# Reshaping a Nanobody Interface on the Sulfur Carrier Protein ThiS

Target, the bacterial sulfur carrier protein ThiS (the sequence may be one domain of it): MPTLVLNGEPHPFTPGTTVGALVASLGLDPRQVAVERNREIVPRATYDQTELVDGDRLEVVTFVGGG

Starting binder, a nanobody of 126 residues: QVQLQESGGGLVQAGGSLRLSCAASGGASRLGAMAWFRQAPGKAREFAAGIDFIDETIDYEDSVKGRFTISRDNAKNTMYLQMNSLKPEDTAVYYCAARDMYGPGILTDPDEVDYWGKGTQVTVSS

A model of the two together, with the target as the first chain:
């Protein structure tokens, strides 16, 4: 089973899942988050084309201040 | 901790060019935006140019549009400012600024800056 590290915690995922699908599965609005994958910012425009890979390290953060 | 190191400042004649660099280290991969601010003698530190890495947008203060170009090295956490057609009013200390990935948009407000460099002097003579 492929597994990534999401915000420091193991997170199993279905092969073929994109960054965009992951953000949606967390109940988050992609316009209100930032994603770092393997120590690089993932541009928002590429979320739906960026496939997750076993062992990926992701940080997903929401913008603070209600904004 | 994130550290920003500017370089490339100096003395140049009006009409000349300089290229500033800002190297980010110590966790810089988590930066969502970077910008150049400048502070002329006796004035407030003000936005000059900025780049947002999340939405991939760039903006400039009006007085530098068409003369300054901000860019970044995709393989490094280094931001550049190419300054062409320099004028004496461009004389200032130029500061690299950065914000963590917790905020959206171009980094134009100094109160939103999480990390400042120490600054590099640019002097444009007549």
């Amino acid at each position: 089973m492929p597994t990534l590290v999401l915000n420091g915690e193991p997170h199993p995922f279905t092969p073929g899942t994109t960054v965009g699908a992951l953000v949606a599965s967390l109940g988050l609005d992609p316009r209100q988050v930032a994603v770092e994958r393997n120590r690089e910012i993932v541009p928002r425009a590429t979320y739906d084309q960026t496939e997750l890979v076993d062992g990926d390290r992701l940080e997903v953060v929401t913008f603070v201040g209600g904004g | 901790q994130v550290q920003l190191q500017e370089s490339g400042g100096g003395l140049v004649q009006a009409g000349g060019s300089l290229r500033l660099s800002c190297a980010a280290s110590g966790g810089a991969s988590r930066l969502g935006a970077m910008a150049w601010f400048r502070q002329a003698p006796g004035k407030a530190r003000e936005f000059a140019a900025g780049i947002d890495f999340i939405d991939e947008t760039i903006d400039y203060e009006d007085s530098v549009k068409g003369r300054f170009t901000i860019s970044r090295d995709n393989a490094k956490n280094t931001m550049y400012l190419q300054m062409n057609s320099l004028k004496p009013e461009d004389t200032a200390v130029y500061y690299c600024a950065a914000r963590d990935m917790y905020g959206p948009g171009i980094l134009t407000d100094p109160d939103e800056v999480d990390y400042w460099g120490k600054g590099t002097q640019v002097t444009v003579s007549s």

ThiS is a small protein that carries sulfur for the synthesis of thiamine. Residues were numbered sequentially along each chain shown, so the nanobody numbers follow no antibody scheme.

The site on the target combined a greasy surface with a charged surround. Strands supplied V33, A34, I41, P43 and V61, along with the acidic residues E36, E40 and E59. R44 and A45 came from a helix, while R39, F63 and V64 lay in loops.

The starting nanobody met this surface with all three of its variable loops. In CDR1, S29 hydrogen-bonded to target E36 and rested on R39, and R30 formed a salt bridge with E59. In CDR2, I54 covered A34 and F63 and made a backbone-to-backbone hydrogen bond with R44, D55 paired its charge with R44, and E56 lay against P43. In CDR3, M101 reached A34, V35, E36, I41 and V61, Y102 touched V61, and P104 sat on F63.

All the structures were computer models, and the effects on binding were inferred from those models; nothing was measured. Each variant was compared with the incumbent, the best design up to that point, and replaced it only if it ranked higher.

## S29G

This variant replaced the CDR1 serine at position 29 with glycine. The predicted effect was positive, and it became the incumbent. S29 had hydrogen-bonded to target E36 and leaned on R39; G29 kept only slight contact with E36, R39, E40 and I41. The lost contacts do not explain the gain. One inference is that a polar side chain was worth little here, and that the smaller residue suited the spot better.

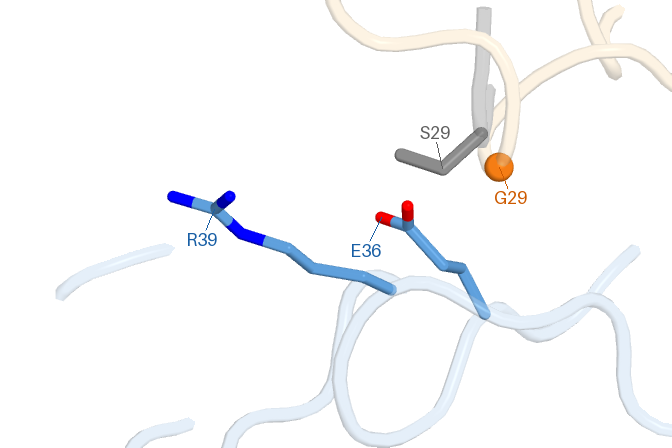
Close-up of S29G, with the old side chain in gray, the new residue in orange, and target residues E36 and R39 in blue. The close-ups each come from a single predicted structure, whose polar contacts are dashed; the text goes by what most predictions agree on, which may be fewer bonds.

## Y102R

Here the CDR3 tyrosine at position 102 became arginine, beside a glycine at 103. The predicted effect was strongly negative, and the incumbent stayed. Y102 had packed against target V61 while its backbone hydrogen-bonded to the backbone of V64. With R102 the model no longer settled on a trustworthy arrangement. Exchanging an aromatic ring for a charged chain beside a valine may have cost greasy contact.

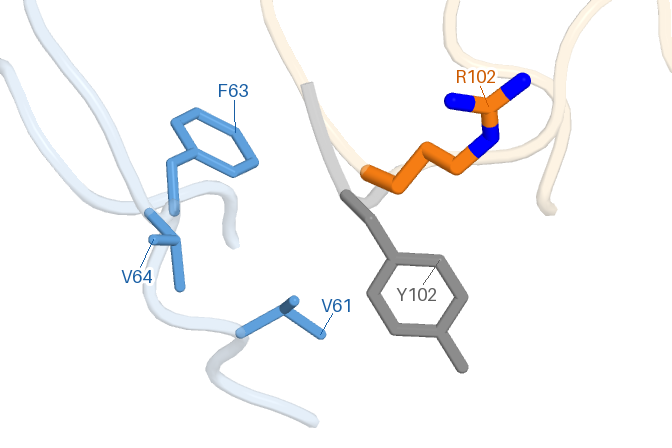
Close-up of Y102R, with target residues V61, F63 and V64.

## R30L

The next swap put leucine in place of the CDR1 arginine at position 30. It ranked far lower than the incumbent, which was retained. In the incumbent's model, R30 lay against target E36 and formed a salt bridge with it, rather than with E59 as in the starting design. The leucine variant gave no reliable binding pose. Leucine is greasy but uncharged, so the likely problem was the loss of a positive charge facing acidic residues.

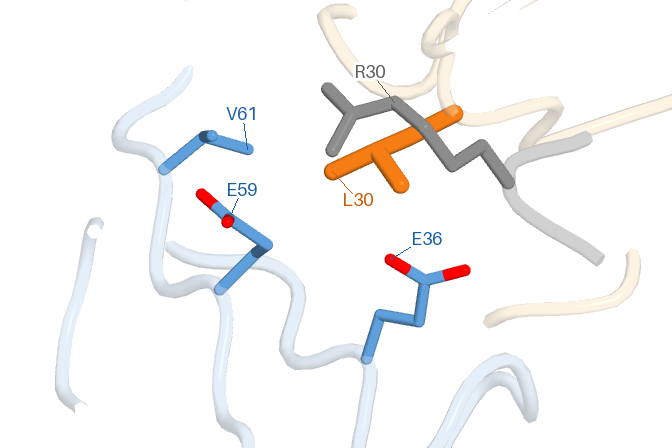
Close-up of R30L, with target residues E36, E59 and V61.

## G103Y

In this variant the CDR3 glycine at position 103 became tyrosine. It ranked higher than the incumbent and took its place. G103 had made only marginal contact with target F63, having no side chain to offer. Y103 lay against V64 instead. The probable benefit was a large aromatic surface covering a greasy residue that the loop had previously met mainly through its backbone.

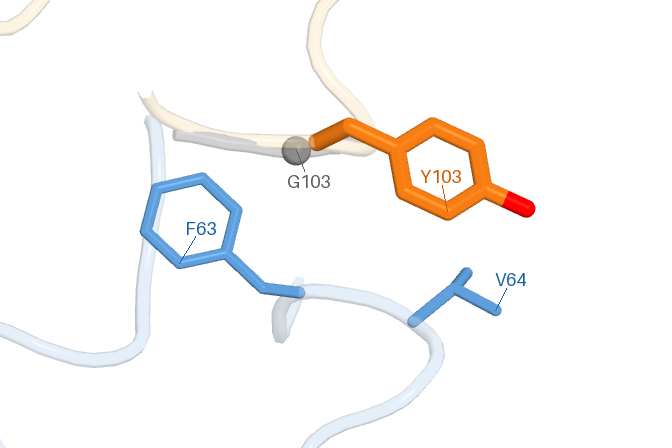
Close-up of G103Y, with target residues F63 and V64.

## P104V

Next door in CDR3, proline 104 was exchanged for valine. The predicted effect was negative, and the incumbent, now carrying G29 and Y103, was kept. P104 had rested on target F63, and V104 did the same. Both side chains are greasy and of similar size, and the listed contacts do not show why valine ranked lower.

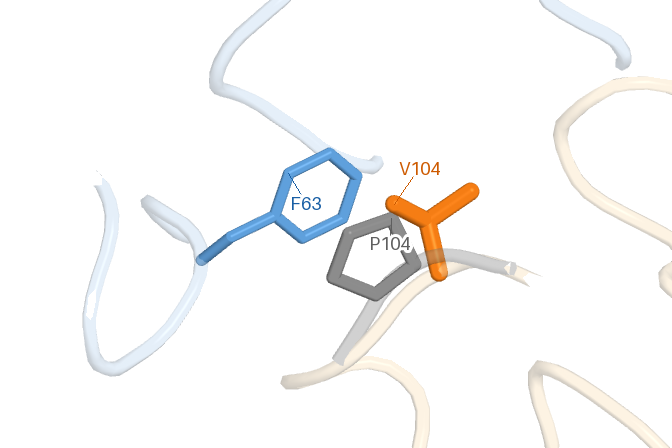
Close-up of P104V, with target residue F63.

## M101W

This swap placed tryptophan at position 101, where CDR3 had carried methionine. It ranked far lower, so the incumbent remained. W101 kept all of M101's target partners, A34, V35, E36, I41 and V61, and added E59. Elsewhere, however, I54 lost F63, Y103 lost V64, and Y102 lost its backbone hydrogen bond with V64. R30 also ended up near target R39, a like charge, although G29 gained a backbone hydrogen bond with I41. Tryptophan's bulk probably disturbed the surrounding fit more than its own contacts could repay.

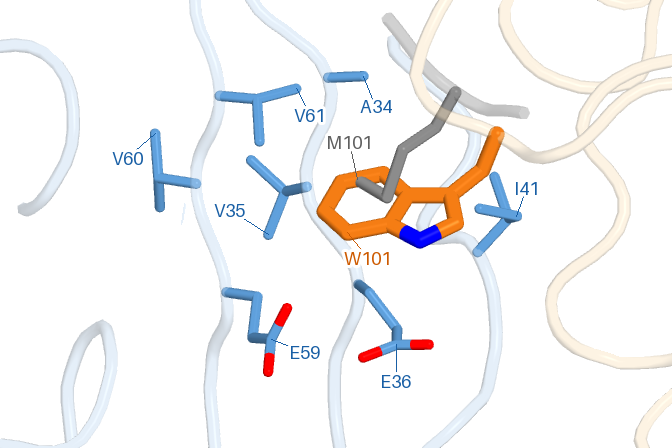
Close-up of M101W, with target residues A34, V35, E36, I41, E59, V60 and V61.

## G29N

Position 29 in CDR1 changed again, this time from glycine to asparagine. The predicted effect was negative, and G29 stayed in the incumbent. Where the glycine had only grazed E36, R39, E40 and I41, N29 hydrogen-bonded to E36 and settled against R39. Those were the same contacts S29 had made in the starting design. As with serine, a polar side chain gained visible contacts without a predicted benefit.

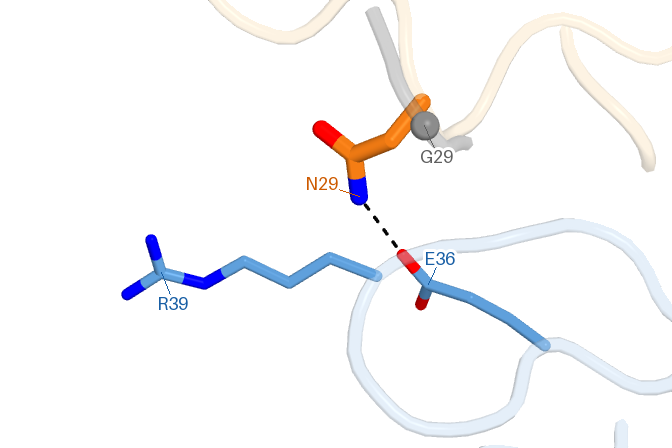
Close-up of G29N, with target residues E36 and R39.

## F53P

In CDR2, phenylalanine 53 was replaced by proline. This variant ranked far lower, and the incumbent was unchanged. F53 had laid its aromatic ring on target I41, one greasy surface against another. The proline variant had no dependable pose from which to read new contacts. Proline is smaller and not aromatic, so it probably could not cover I41 as well.

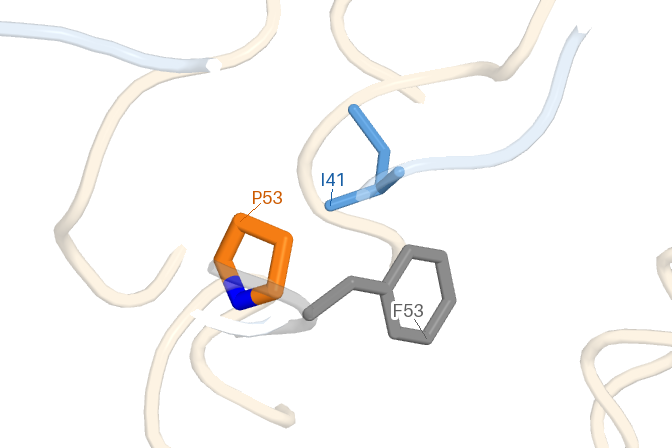
F53P laid onto the incumbent's pose, with target residue I41.

## D55S

This variant exchanged the CDR2 aspartate at position 55 for serine. The predicted effect was strongly negative, and D55 was retained. The aspartate had formed a salt bridge with target R44, whereas S55 made only a faint contact with the same arginine. Serine is polar but has no charge, so the most direct inference is that the lost charge pairing mattered.

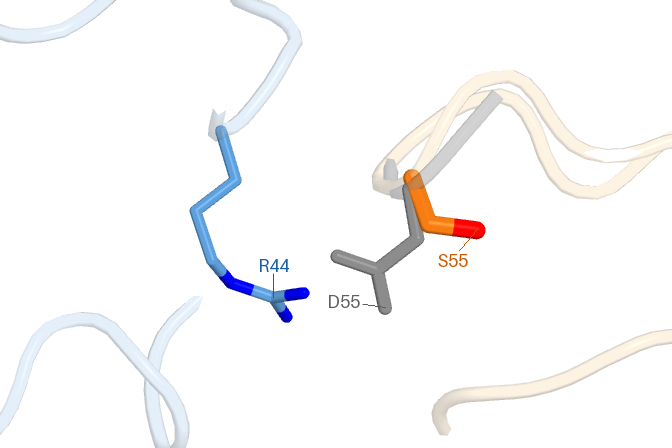
Close-up of D55S, with target residue R44.

## G32F

The CDR1 glycine at position 32 gave way to phenylalanine. The variant ranked far below the incumbent, which carried on. G32 had sat close to target I41 with very little contact. Once phenylalanine was introduced, the predicted complex lost its clear binding arrangement. Although a ring might seem suited to a greasy neighbor, there was probably too little room for it.

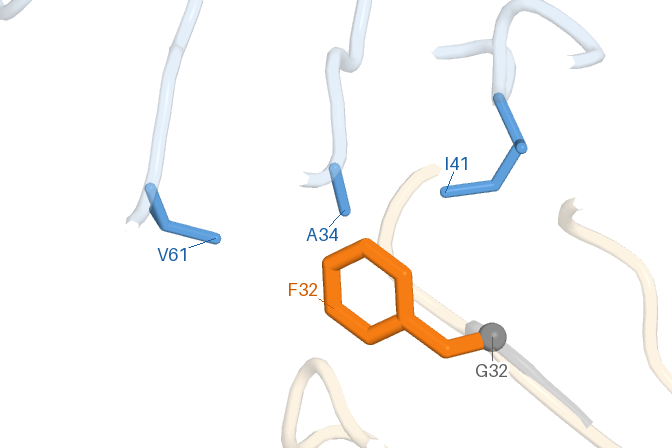
G32F laid onto the incumbent's pose, with target residues A34, I41 and V61.

## D55W

At position 55 in CDR2, tryptophan now stood in for aspartate. It ranked far lower, and the incumbent held. D55's salt bridge with target R44 had no counterpart that could be read, because the tryptophan variant yielded no confident placement. Tryptophan is both uncharged and much larger, so lost charge and added bulk could each have contributed.

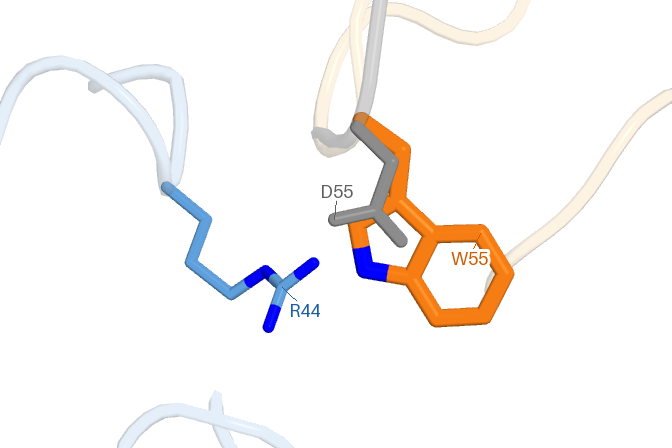
Close-up of D55W, with target residue R44.

## G32I

Position 32 in CDR1 was altered once more, from glycine to isoleucine. The predicted effect was strongly negative, and G32 remained. The glycine's slight contact with target I41 was replaced by a model too uncertain to interpret. Isoleucine is greasy without being aromatic, yet it ranked far lower just as phenylalanine had. What the two share is size, which points to a tight position.

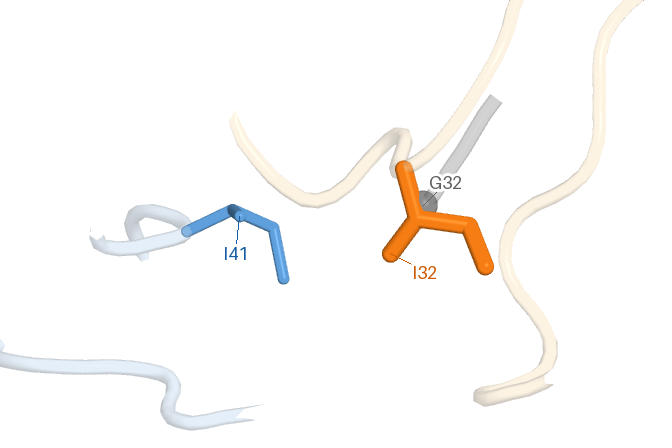
Close-up of G32I, with target residue I41.

## G29S

This swap returned serine to position 29 in CDR1, now alongside Y103. The variant ranked lower than the incumbent, so glycine stayed. G29 had brushed E36, R39, E40 and I41; S29 touched only E36 and R39, again weakly, and its earlier hydrogen bond to E36 did not reappear. The result agreed with the original S29G comparison and again suggests that serine's small polar group added nothing useful.

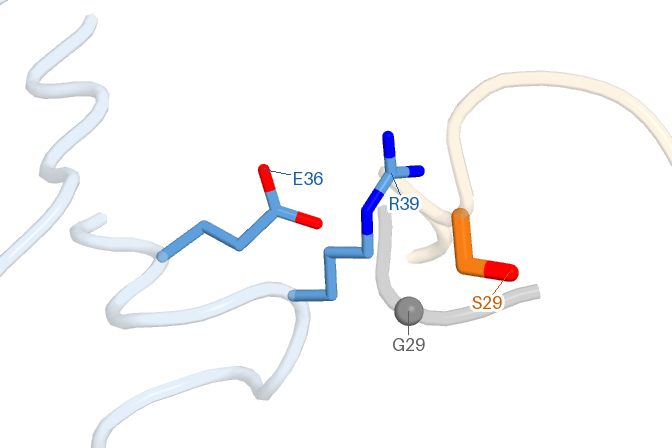
Close-up of G29S, with target residues E36 and R39.

## I54F

Isoleucine 54, in CDR2, became phenylalanine. The predicted effect was strongly negative, and the incumbent kept its isoleucine. I54 had packed on target A34 and F63 while its backbone hydrogen-bonded to the backbone of R44. None of this could be traced with confidence in the phenylalanine variant. Both residues are greasy, so the larger ring, rather than any change in polarity, was the likelier source of trouble.

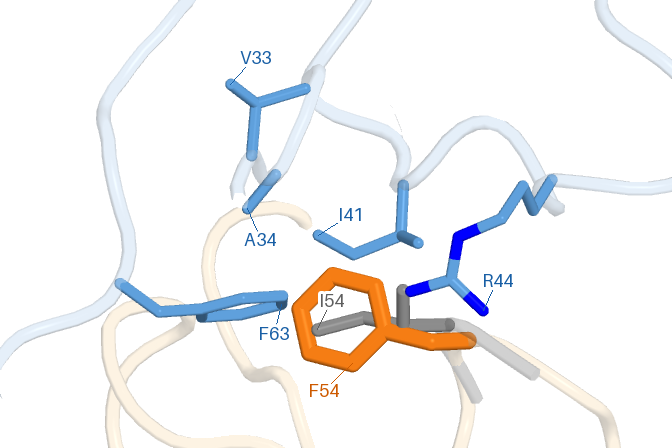
Close-up of I54F, with target residues V33, A34, I41, R44 and F63.

## D55Q

Glutamine then replaced aspartate at position 55 in CDR2. This variant ranked far lower, and D55 was kept. The aspartate's salt bridge with target R44 was gone, and no confident pose took shape around Q55. Glutamine is polar but neutral. Alongside the serine and tryptophan results, this suggests that polarity alone could not stand in for a negative charge.

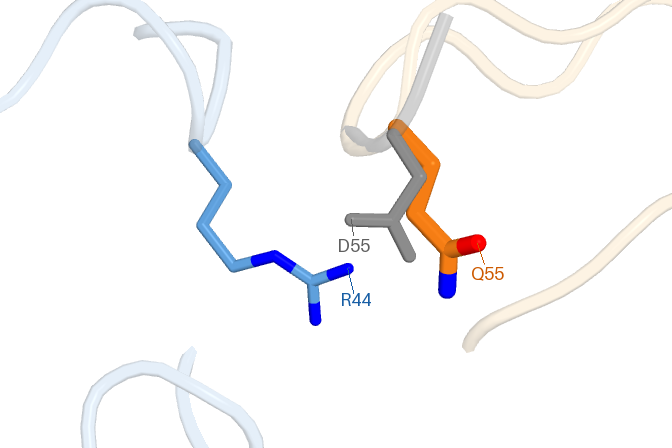
Close-up of D55Q, with target residue R44.

## Y102K

Back in CDR3, tyrosine 102 became lysine, with Y103 now as its neighbor. The predicted effect was negative, and the incumbent stayed. Y102 had packed on target V61 and V64 and shared a backbone hydrogen bond with V64. K102 preserved that bond and the V64 packing but lost V61, while M101 lost its contact with V35. The reduced greasy contact may account for the lower ranking.

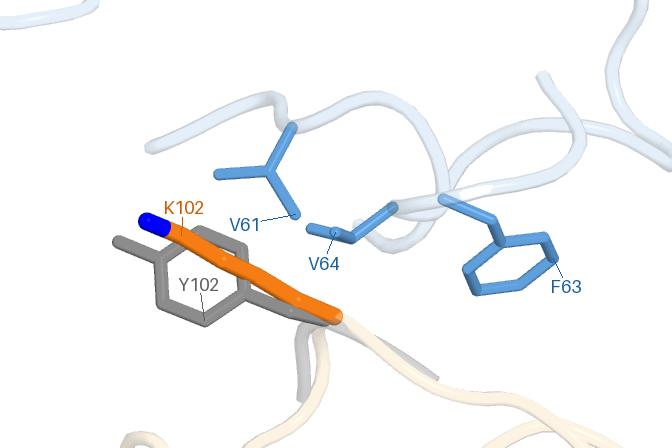
Close-up of Y102K, with target residues V61, F63 and V64.

## Y102R beside Y103

The arginine swap at position 102 was modelled again, this time with tyrosine rather than glycine at 103. It ranked higher and became the incumbent. R102 kept everything Y102 had offered: packing on target V61 and V64, and the backbone hydrogen bond with V64. M101 again lost V35, so the contacts do not explain the improvement. Since G103Y was the only difference between the two backgrounds, the effect of R102 appears to depend on its neighbor.

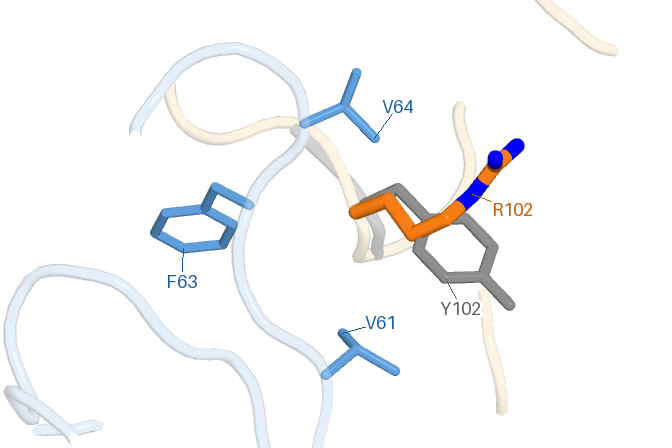
Close-up of Y102R in the Y103 background, with target residues V61, F63 and V64.

## The final design

The overall best design carried three swaps, S29G, G103Y and Y102R: QVQLQESGGGLVQAGGSLRLSCAASGGAGRLGAMAWFRQAPGKAREFAAGIDFIDETIDYEDSVKGRFTISRDNAKNTMYLQMNSLKPEDTAVYYCAARDMRYPGILTDPDEVDYWGKGTQVTVSS

It ranked far higher than the starting nanobody, and its interface was predicted with confidence. Whether it binds in reality remains unknown.

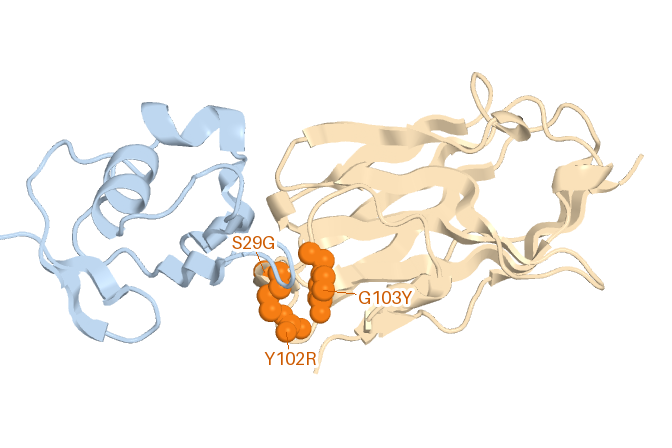
The whole final complex, with the target in pale blue, the binder in pale orange, and the side chains that differ from the start as orange spheres.

## What this target wants from a binder

The predictions favored a greasy core held in place by charge. In CDR2, D55 was the clearest requirement: serine, glutamine and tryptophan all ranked far lower, which favors a negative charge opposite target R44. Glutamate was not modelled there. Beside it, F53 covered I41 and I54 covered A34 and F63. Proline at 53 and phenylalanine at 54 both fared badly, favoring an aromatic residue at the first position and a compact greasy one at the second. E56 lay against P43 throughout but was never varied.

In CDR3, M101 filled the center of the site, and the single alternative, tryptophan, favored keeping the slimmer side chain. P104 on F63 was preferred to valine, for reasons the contacts leave open. Y103 brought useful aromatic cover to V64. Arginine at 102 was favored only with that tyrosine beside it, and lysine was no substitute even then.

In CDR1, the models favored keeping positions 29 and 32 small. Serine and asparagine ranked below glycine at 29, and both large greasy residues failed to give a clear pose at 32. R30 was better than leucine near the acidic residues, though its partner shifted between models and it was not among the main contacts of the final one.

The predictions therefore advise against neutralizing D55, crowding G32, or enlarging M101 and I54. They also advise against judging a swap by its contacts alone: N29 gained a hydrogen bond and ranked lower, while R102 gained no listed contact and ranked higher.